The target is an N-6 DNA methylase from Enterococcus, or possibly one domain of it.

Target sequence: MSLEIENKTSGQFYTPYSISLLMAELTFHGQEKILQKQGWLGYYEPCCGSGSMIIAFAEVMKRNKYNYQKQLYVLCEDIDENCLLMTYIQLSLMGIDAICKVKNSLTLTEYSTWSTPVHHIYRKK

Starting nanobody, numbered sequentially along the chain: QVQLQESGGGLVQPGGSLRLSCAASGTTFWIGGVGWYRQAPGKERELVASIINGIRTKYAESVEGRFTISRDNVKNTLYLQMNSLKPEDTAMYYCRDMVLDSWGQGTQVTVSS

A model of the two together, with the target as the first chain:
Amino acid sequence: MSLEIENKTSGQFYTPYSISLLMAELTFHGQEKILQKQGWLGYYEPCCGSGSMIIAFAEVMKRNKYNYQKQLYVLCEDIDENCLLMTYIQLSLMGIDAICKVKNSLTLTEYSTWSTPVHHIYRKK
Amino acid sequence: QVQLQESGGGLVQPGGSLRLSCAASGTTFWIGGVGWYRQAPGKERELVASIINGIRTKYAESVEGRFTISRDNVKNTLYLQMNSLKPEDTAMYYCRDMVLDSWGQGTQVTVSS
Repeated sequence: MSLEIENKTSGQFYTPYSISLLMAELTFHGQEKILQKQGWLGYYEPCCGSGSMIIAFAEVMKRNKYNYQKQLYVLCEDIDENCLLMTYIQLSLMGIDAICKVKNSLTLTEYSTWSTPVHHIYRKK
Repeated sequence: QVQLQESGGGLVQPGGSLRLSCAASGTTFWIGGVGWYRQAPGKERELVASIINGIRTKYAESVEGRFTISRDNVKNTLYLQMNSLKPEDTAMYYCRDMVLDSWGQGTQVTVSS
């Protein structure tokens, strides 16, 4: 058996969903009073990957009887366009109000912006 | 739509301490991304400390171990406790909501003997 096949280094592993759910539970527990006070929350993910952290947070909101489609606003970023667009598609299908940017978080250089359909439906001024 | 107001700056001698406060109204930024930035004369604005999604904290190397970012969800207030202050910490300090890209007006911190 060769260990060389297993020694690849990659900075592009996705977070396992069970860990994403644990982090989402911890985050939500600390923020529920704010949500109850103002009716909505903003969620920022500077490296969204496959979107699992965002999706898990929305699921935790749903389990706690909140409407993530109206009460959650997301800004997510990733330098990898494929990851960002996969996240965009998933958030769009879930009806999450999000702005998704292909962006280098270190240099702050922005390459493209994608807004989910719900973002245009629920904006109020 | 969000209003951010910093306070707590002032003149302090080297080795002293200050606690900065940032009061927010009409905002959700405490779960998203919030932080403290500073800008010294003639320099670019730099990140000092941040909290991402309520639990992920980050500090600039130059302040790690001396500064502590925290927040009070009941008062909707972000804090920066600054200990062991040095002359190079002299700057205008700004509070920022990273989701809304909103900034306060700043509070001056001056460290001099």

All structures and effects described here are computed, so they are plausible predictions that no experiment has checked.

## Mutant 1

The binder's Thr28, in CDR1, rests against target Gln38, and its Ile52, in CDR2, against target Tyr44. Do Thr28Leu and Ile52Arg make the binder–target association less stable?

Prediction: Yes, it becomes less stable.

The model finds no reliable placement for the binder. A long, charged arginine may suit the aromatic ring less well than compact isoleucine, though either replacement could be responsible.

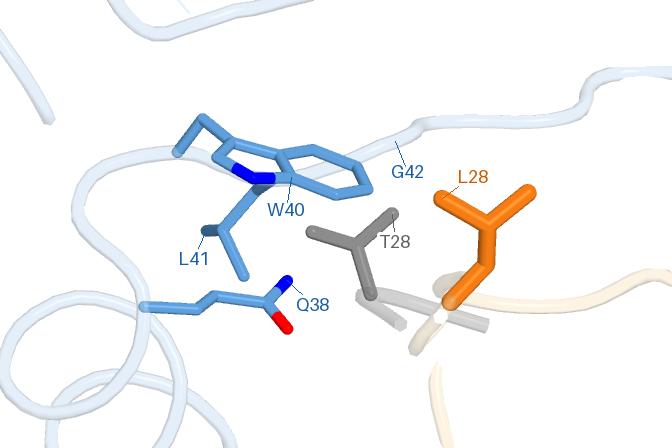
Thr28Leu near target Gln38 and Trp40, with the old side chain gray, the new one orange and target residues blue. Dashes in these pictures mark polar contacts in a single prediction; the description keeps to bonds found in a majority of the models.

## Mutant 2

Binder Asn53, in CDR2, lies against target Tyr43 and hydrogen-bonds to the Tyr44 backbone. If the binder carried Asn53Arg, with Thr28Met beside target Gln38, would binding get stronger?

Prediction: No, it would weaken instead.

The docking is again uncertain. Arginine is probably too long to reproduce asparagine's close backbone bond.

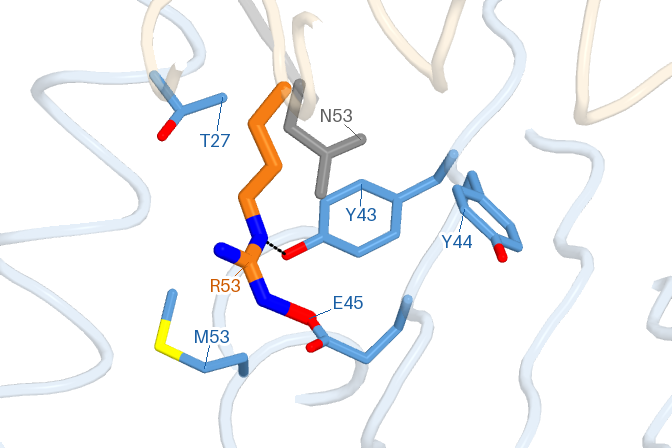
Asn53Arg with target Thr27, Tyr43 and Tyr44.

## Mutant 3

Binder Gly32, in CDR1, forms a backbone-to-backbone hydrogen bond with target Gly42, while Met98, in CDR3, touches target Tyr44. Are Gly32Leu and Met98Leu tolerated without loss of affinity?

Prediction: Yes, with affinity about unchanged.

Leu32 packs against Gly42 in place of the hydrogen bond, Leu98 keeps the Tyr44 contact, and binder Ile55 gains one with target Leu26. The gains and losses may cancel, and the parent sequence stays.

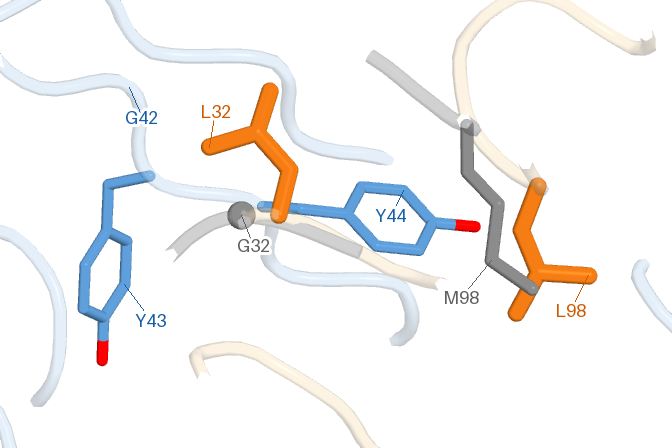
Gly32Leu and Met98Leu beside target Gly42, Tyr43 and Tyr44.

## Mutant 4

Near Asn53 and its bond to the target's Tyr44 backbone, binder Arg56 forms a salt bridge with target Glu45. How would Asn53Trp and Arg56Asn change the interaction?

Prediction: They would weaken it.

No dependable pose emerges. Neutral asparagine cannot form the salt bridge, and tryptophan may crowd position 53, so two polar anchors are at risk.

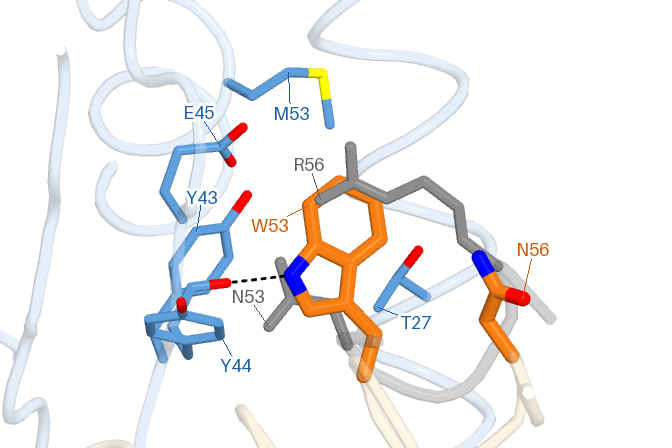
Asn53Trp and Arg56Asn with target Tyr43, Tyr44 and Glu45.

## Mutant 5

Binder Thr28 leans on target Gln38, and Ile55, in CDR2, only grazes target Met23 and Thr27. Do Thr28Pro and Ile55Val destabilize the association?

Prediction: No, stability is about the same.

Pro28 just brushes Gln38, and Val55 keeps the same faint contacts. Both positions seem peripheral. The parent sequence is retained.

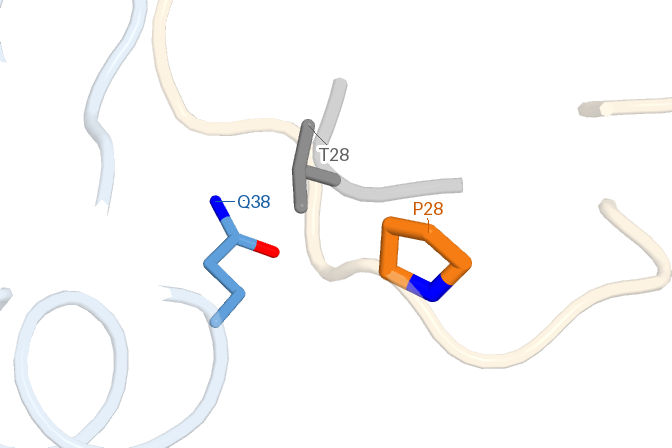
Thr28Pro beside target Gln38, with the old binder overlaid on the new pose.

## Mutant 6

Binder Gly26, in CDR1, has no lasting target contact, whereas Ile52 sits against target Tyr44. Would Gly26Ser and Ile52Thr make binding stronger?

Prediction: No, it would get weaker.

The binder's position becomes uncertain. Smaller, more polar threonine probably covers the ring less well, although losing a flexible glycine could also matter.

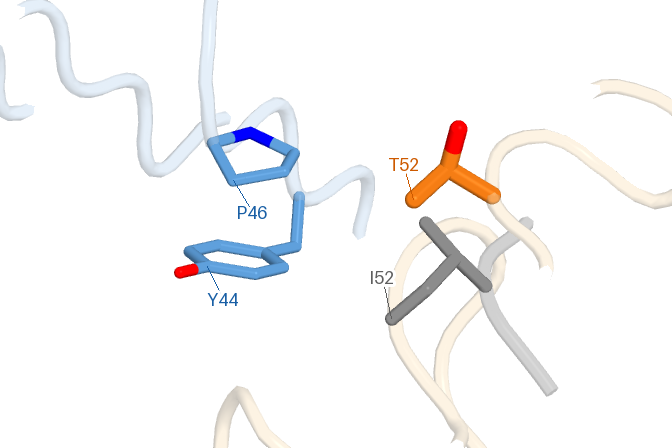
Ile52Thr with target Tyr44 and Pro46.

## Mutant 7

Are Gly26Ile, at that same noncontacting position, and Asn53Tyr, which removes the amide bonded to the target's Tyr44 backbone, tolerated without loss of affinity?

Prediction: No, affinity is lost.

The model cannot settle on a pose. Like arginine and tryptophan, tyrosine may be unable to put a hydrogen-bonding group where asparagine does.

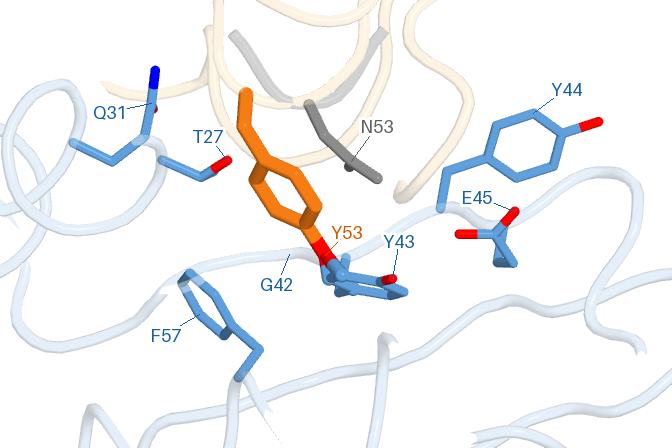
Asn53Tyr among target Thr27, Gln31, Tyr43 and Tyr44.

## Mutant 8

Binder Gly54, in CDR2, skims target Gln31, and Val99, in CDR3, touches target Tyr44. How would Gly54Arg and Val99Phe change the interaction?

Prediction: They would strengthen it.

Phe99 spreads across target Gly42, Tyr43, Tyr44, Tyr73, Val74 and Leu75, and binder Ile31 gains contact with Tyr43. Arg54 only grazes target Thr27, His29 and Gln31, so the likelier contributor is the phenyl ring, covering hydrophobic strand surface beyond valine's reach. This mutant becomes the parent sequence.

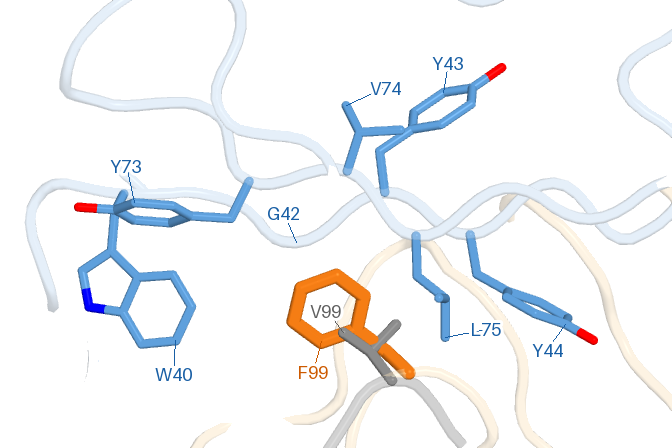
Val99Phe with target Gly42, Tyr43, Tyr44, Tyr73, Val74 and Leu75.

## Mutant 9

Binder Asn53 now packs against and hydrogen-bonds to target Tyr43. Thr28 lightly touches the target helix around Gln38, and Arg54 the region around Gln31. Do Thr28Ser, Asn53Phe and Arg54Tyr make the association less stable?

Prediction: Yes, much less stable.

No trustworthy pose remains. Phenylalanine's side chain cannot hydrogen-bond, and two neighboring rings may crowd the loop.

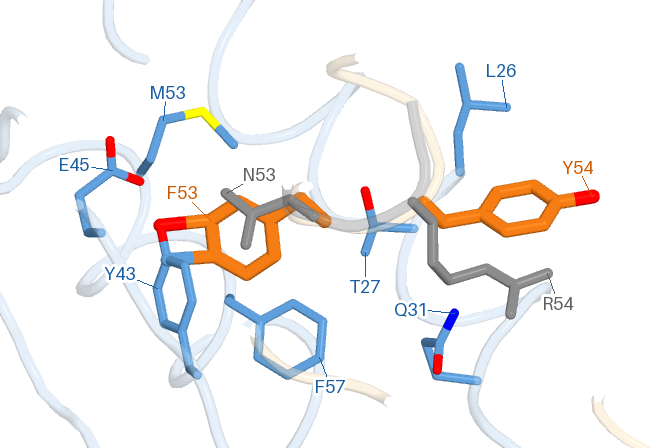
Asn53Phe and Arg54Tyr near target Thr27, Gln31 and Tyr43.

## Mutant 10

Binder Ile52 contacts target Tyr44 and Pro46, Arg54 brushes target Gln31, and Phe99 covers the strand patch around target Tyr73. Would the binder hold more tightly with Ile52Thr, Arg54Lys and Phe99Tyr?

Prediction: No, binding would weaken greatly.

The docking is unresolved. Both Thr52 and Tyr99 bring hydroxyls into largely nonpolar contacts, which may be costly without a hydrogen-bond partner.

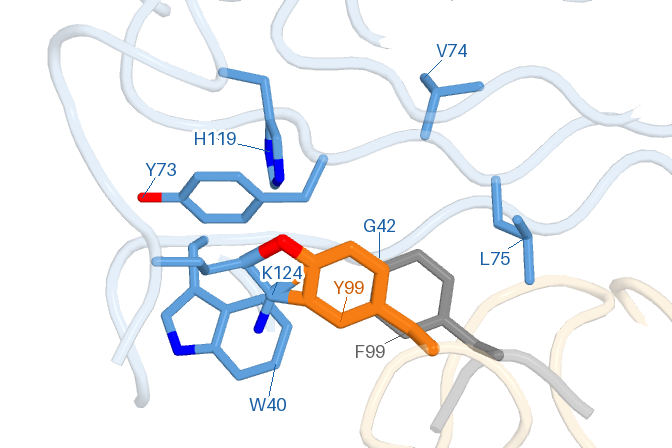
Phe99Tyr with target Trp40, Tyr73, Val74 and Leu75.

## Mutant 11

Binder Phe29, in CDR1, makes no consistent contact, while Asn53 bonds to target Tyr43. Can the binder take Phe29Ile and Asn53Val without losing affinity?

Prediction: No, affinity falls.

Val53 packs against target Thr27 and Tyr43, but the hydrogen bond is gone. Ile29 grazes target Ile34 and Gln38, binder Ile55 gains target Met23, and binder Ile31 loses Tyr43. Packing apparently does not make up for asparagine's polar contact.

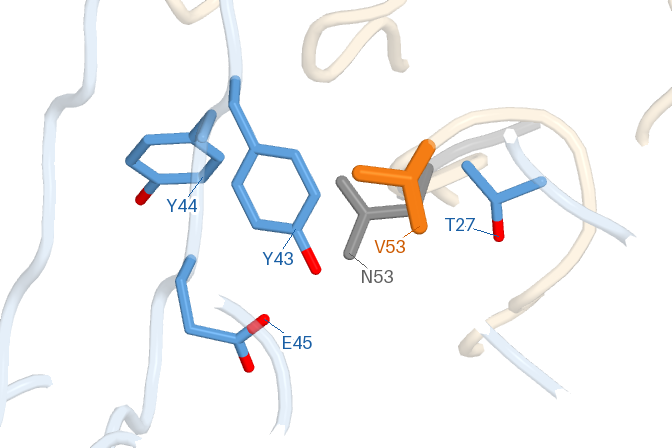
Asn53Val with target Thr27, Tyr43 and Tyr44.

## Mutant 12

Binder Ile31, in CDR1, nestles among target Gln31, Leu41, Tyr43 and Phe57. Binder Gly33 skims target Tyr44, and Phe99 covers the strand patch. What would Ile31Leu, Gly33Leu and Phe99Tyr do to the interaction?

Prediction: They would weaken it greatly.

The binder has no reliable placement. There may be little room for leucine at position 33, and the Tyr99 hydroxyl is again a suspect.

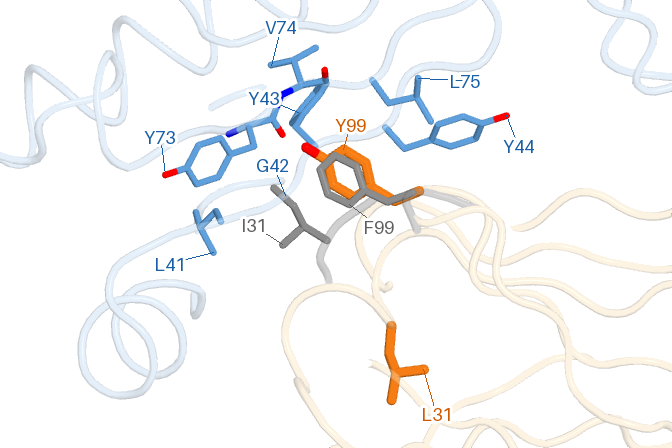
Phe99Tyr and Ile31Leu near target Leu41, Tyr43 and Tyr73, with the mutant overlaid on the parent's pose.

## Mutant 13

Binder Thr28 brushes target Gln38, Gly32 brushes target Gly42 and Tyr44, and Ile52 rests on Tyr44 and Pro46. Do Thr28Pro, Gly32Ser and Ile52Thr destabilize the complex?

Prediction: Yes, by a large margin.

The pose is undetermined. Pro28 and a larger residue at 32 appeared in earlier neutral mutants, so suspicion falls on Thr52 and its reduced hydrophobic surface.

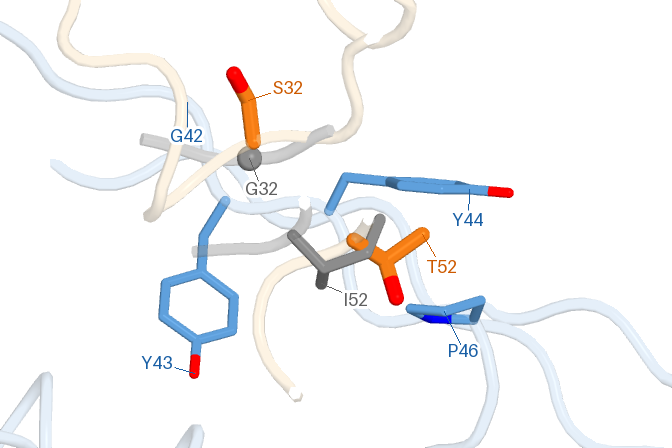
Ile52Thr and Gly32Ser with target Gly42, Tyr44 and Pro46.

## Mutant 14

Binder Ile31 contacts target Gln31, Leu41, Tyr43 and Phe57. In CDR3, Arg96 sits close to target Lys103, another positive charge. With Ile31Asn and Arg96Trp, would binding get stronger?

Prediction: Yes, it would get stronger.

The pose shifts. Asn31 hydrogen-bonds to the target's Gly42 backbone and packs against Gln31, Ile34 and Leu41, while Trp96 lies on target Tyr44 and Leu75. Binder Met98 gains target Gly42 and Tyr43, and framework Tyr37 reaches target Leu108, though Phe99 gives up Tyr43, Val74 and Leu75.

The new hydrogen bond and the exchange of charge repulsion for aromatic packing could both help. This mutant becomes the parent sequence.

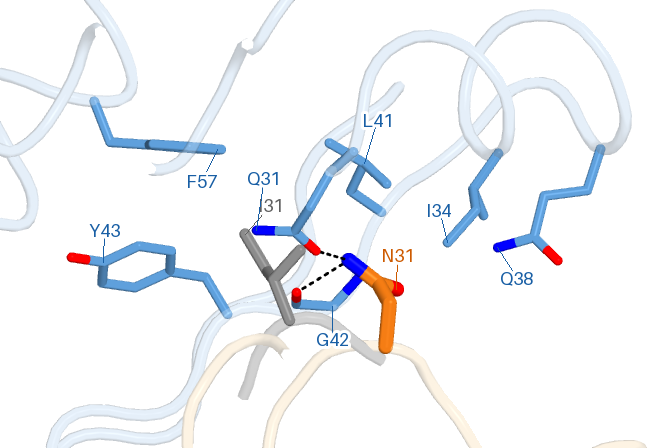
Ile31Asn with target Gln31, Ile34, Leu41 and Gly42.

## Mutant 15

Binder Arg54 now packs against target Gln31, while Phe29 and CDR2's Thr57 have no persistent contacts. Are Phe29Gly, Arg54Gly and Thr57Ile tolerated without loss of affinity?

Prediction: Yes, and affinity even improves.

Gly54 only skims Gln31, and Gly29 and Ile57 make no steady contact, so the contacts do not explain the gain. This mutant is carried forward as the parent sequence.

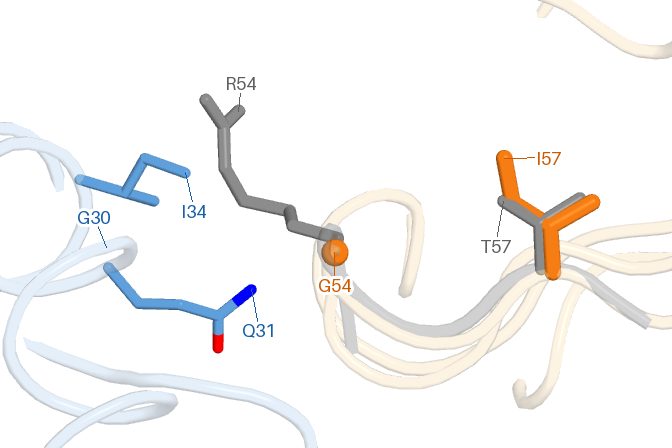
Arg54Gly and Thr57Ile, shown with target Gly30, Gln31 and Ile34.

## Mutant 16

Binder Asn53 touches target Tyr43 and bonds to the Tyr44 backbone, Arg56 pairs with target Glu45, and Phe99 rests on target Trp40 and Tyr73. How would Asn53Leu, Arg56Lys and Phe99Tyr change the interaction?

Prediction: They would weaken it greatly.

Leu53 packs against target Thr27 and Tyr43 and keeps a main-chain bond to Gln31, but loses the bond to Tyr44. Lys56 scarcely reaches Glu45, while Tyr99 keeps phenylalanine's partners. The lost polar anchors probably outweigh the new contacts, which include a salt bridge from binder Asp101 to target Lys101.

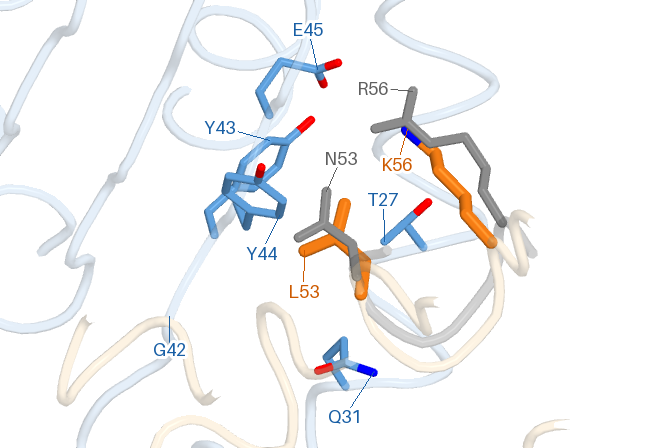
Asn53Leu and Arg56Lys with target Thr27, Tyr43, Tyr44 and Glu45.

## What the target wants

The best design is mutant 15, carrying Phe29Gly, Ile31Asn, Thr57Ile, Arg96Trp and Val99Phe. It is predicted to bind far better than the starting nanobody, with a confidently modelled interface.

Final sequence: QVQLQESGGGLVQPGGSLRLSCAASGTTGWNGGVGWYRQAPGKERELVASIINGIRIKYAESVEGRFTISRDNVKNTLYLQMNSLKPEDTAMYYCWDMFLDSWGQGTQVTVSS

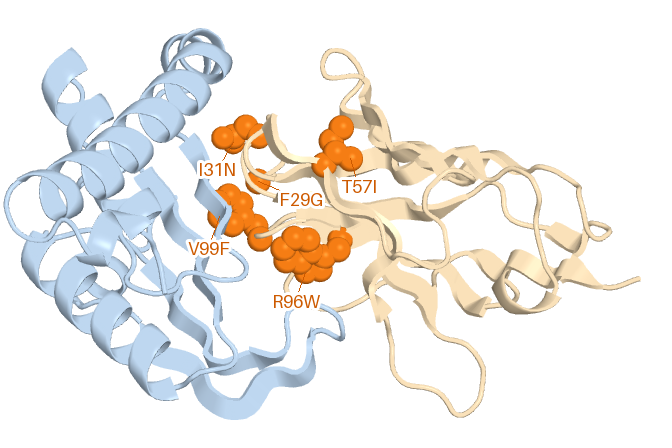
The final complex, with the target pale blue, the binder pale orange and side chains that differ from the start as orange spheres.

The predictions favor large hydrophobic CDR3 side chains over the target's strands: Trp96 on Tyr44 and Leu75, Met98 on Gly42, Tyr43, Val74 and Leu75, and Phe99 on Trp40 and Tyr73. Binder Ile52 adds nonpolar cover for target Tyr44 and Pro46. In the framework, Tyr37, Leu47 and Trp103 engage the target's stretch from Ser105 to Leu108.

They also favor well-placed polar anchors: asparagines at binder positions 31 and 53 for the target's Gly42 and Tyr44 backbone, and arginine at 56 for target Glu45.

They argue against replacing Asn53 or Arg56, a polar residue at 52, tyrosine at 99 and, probably, a positive charge at 96. Every mutant combines replacements, so each of these preferences is an inference, best supported where a pattern recurs, as at binder positions 52, 53 and 99.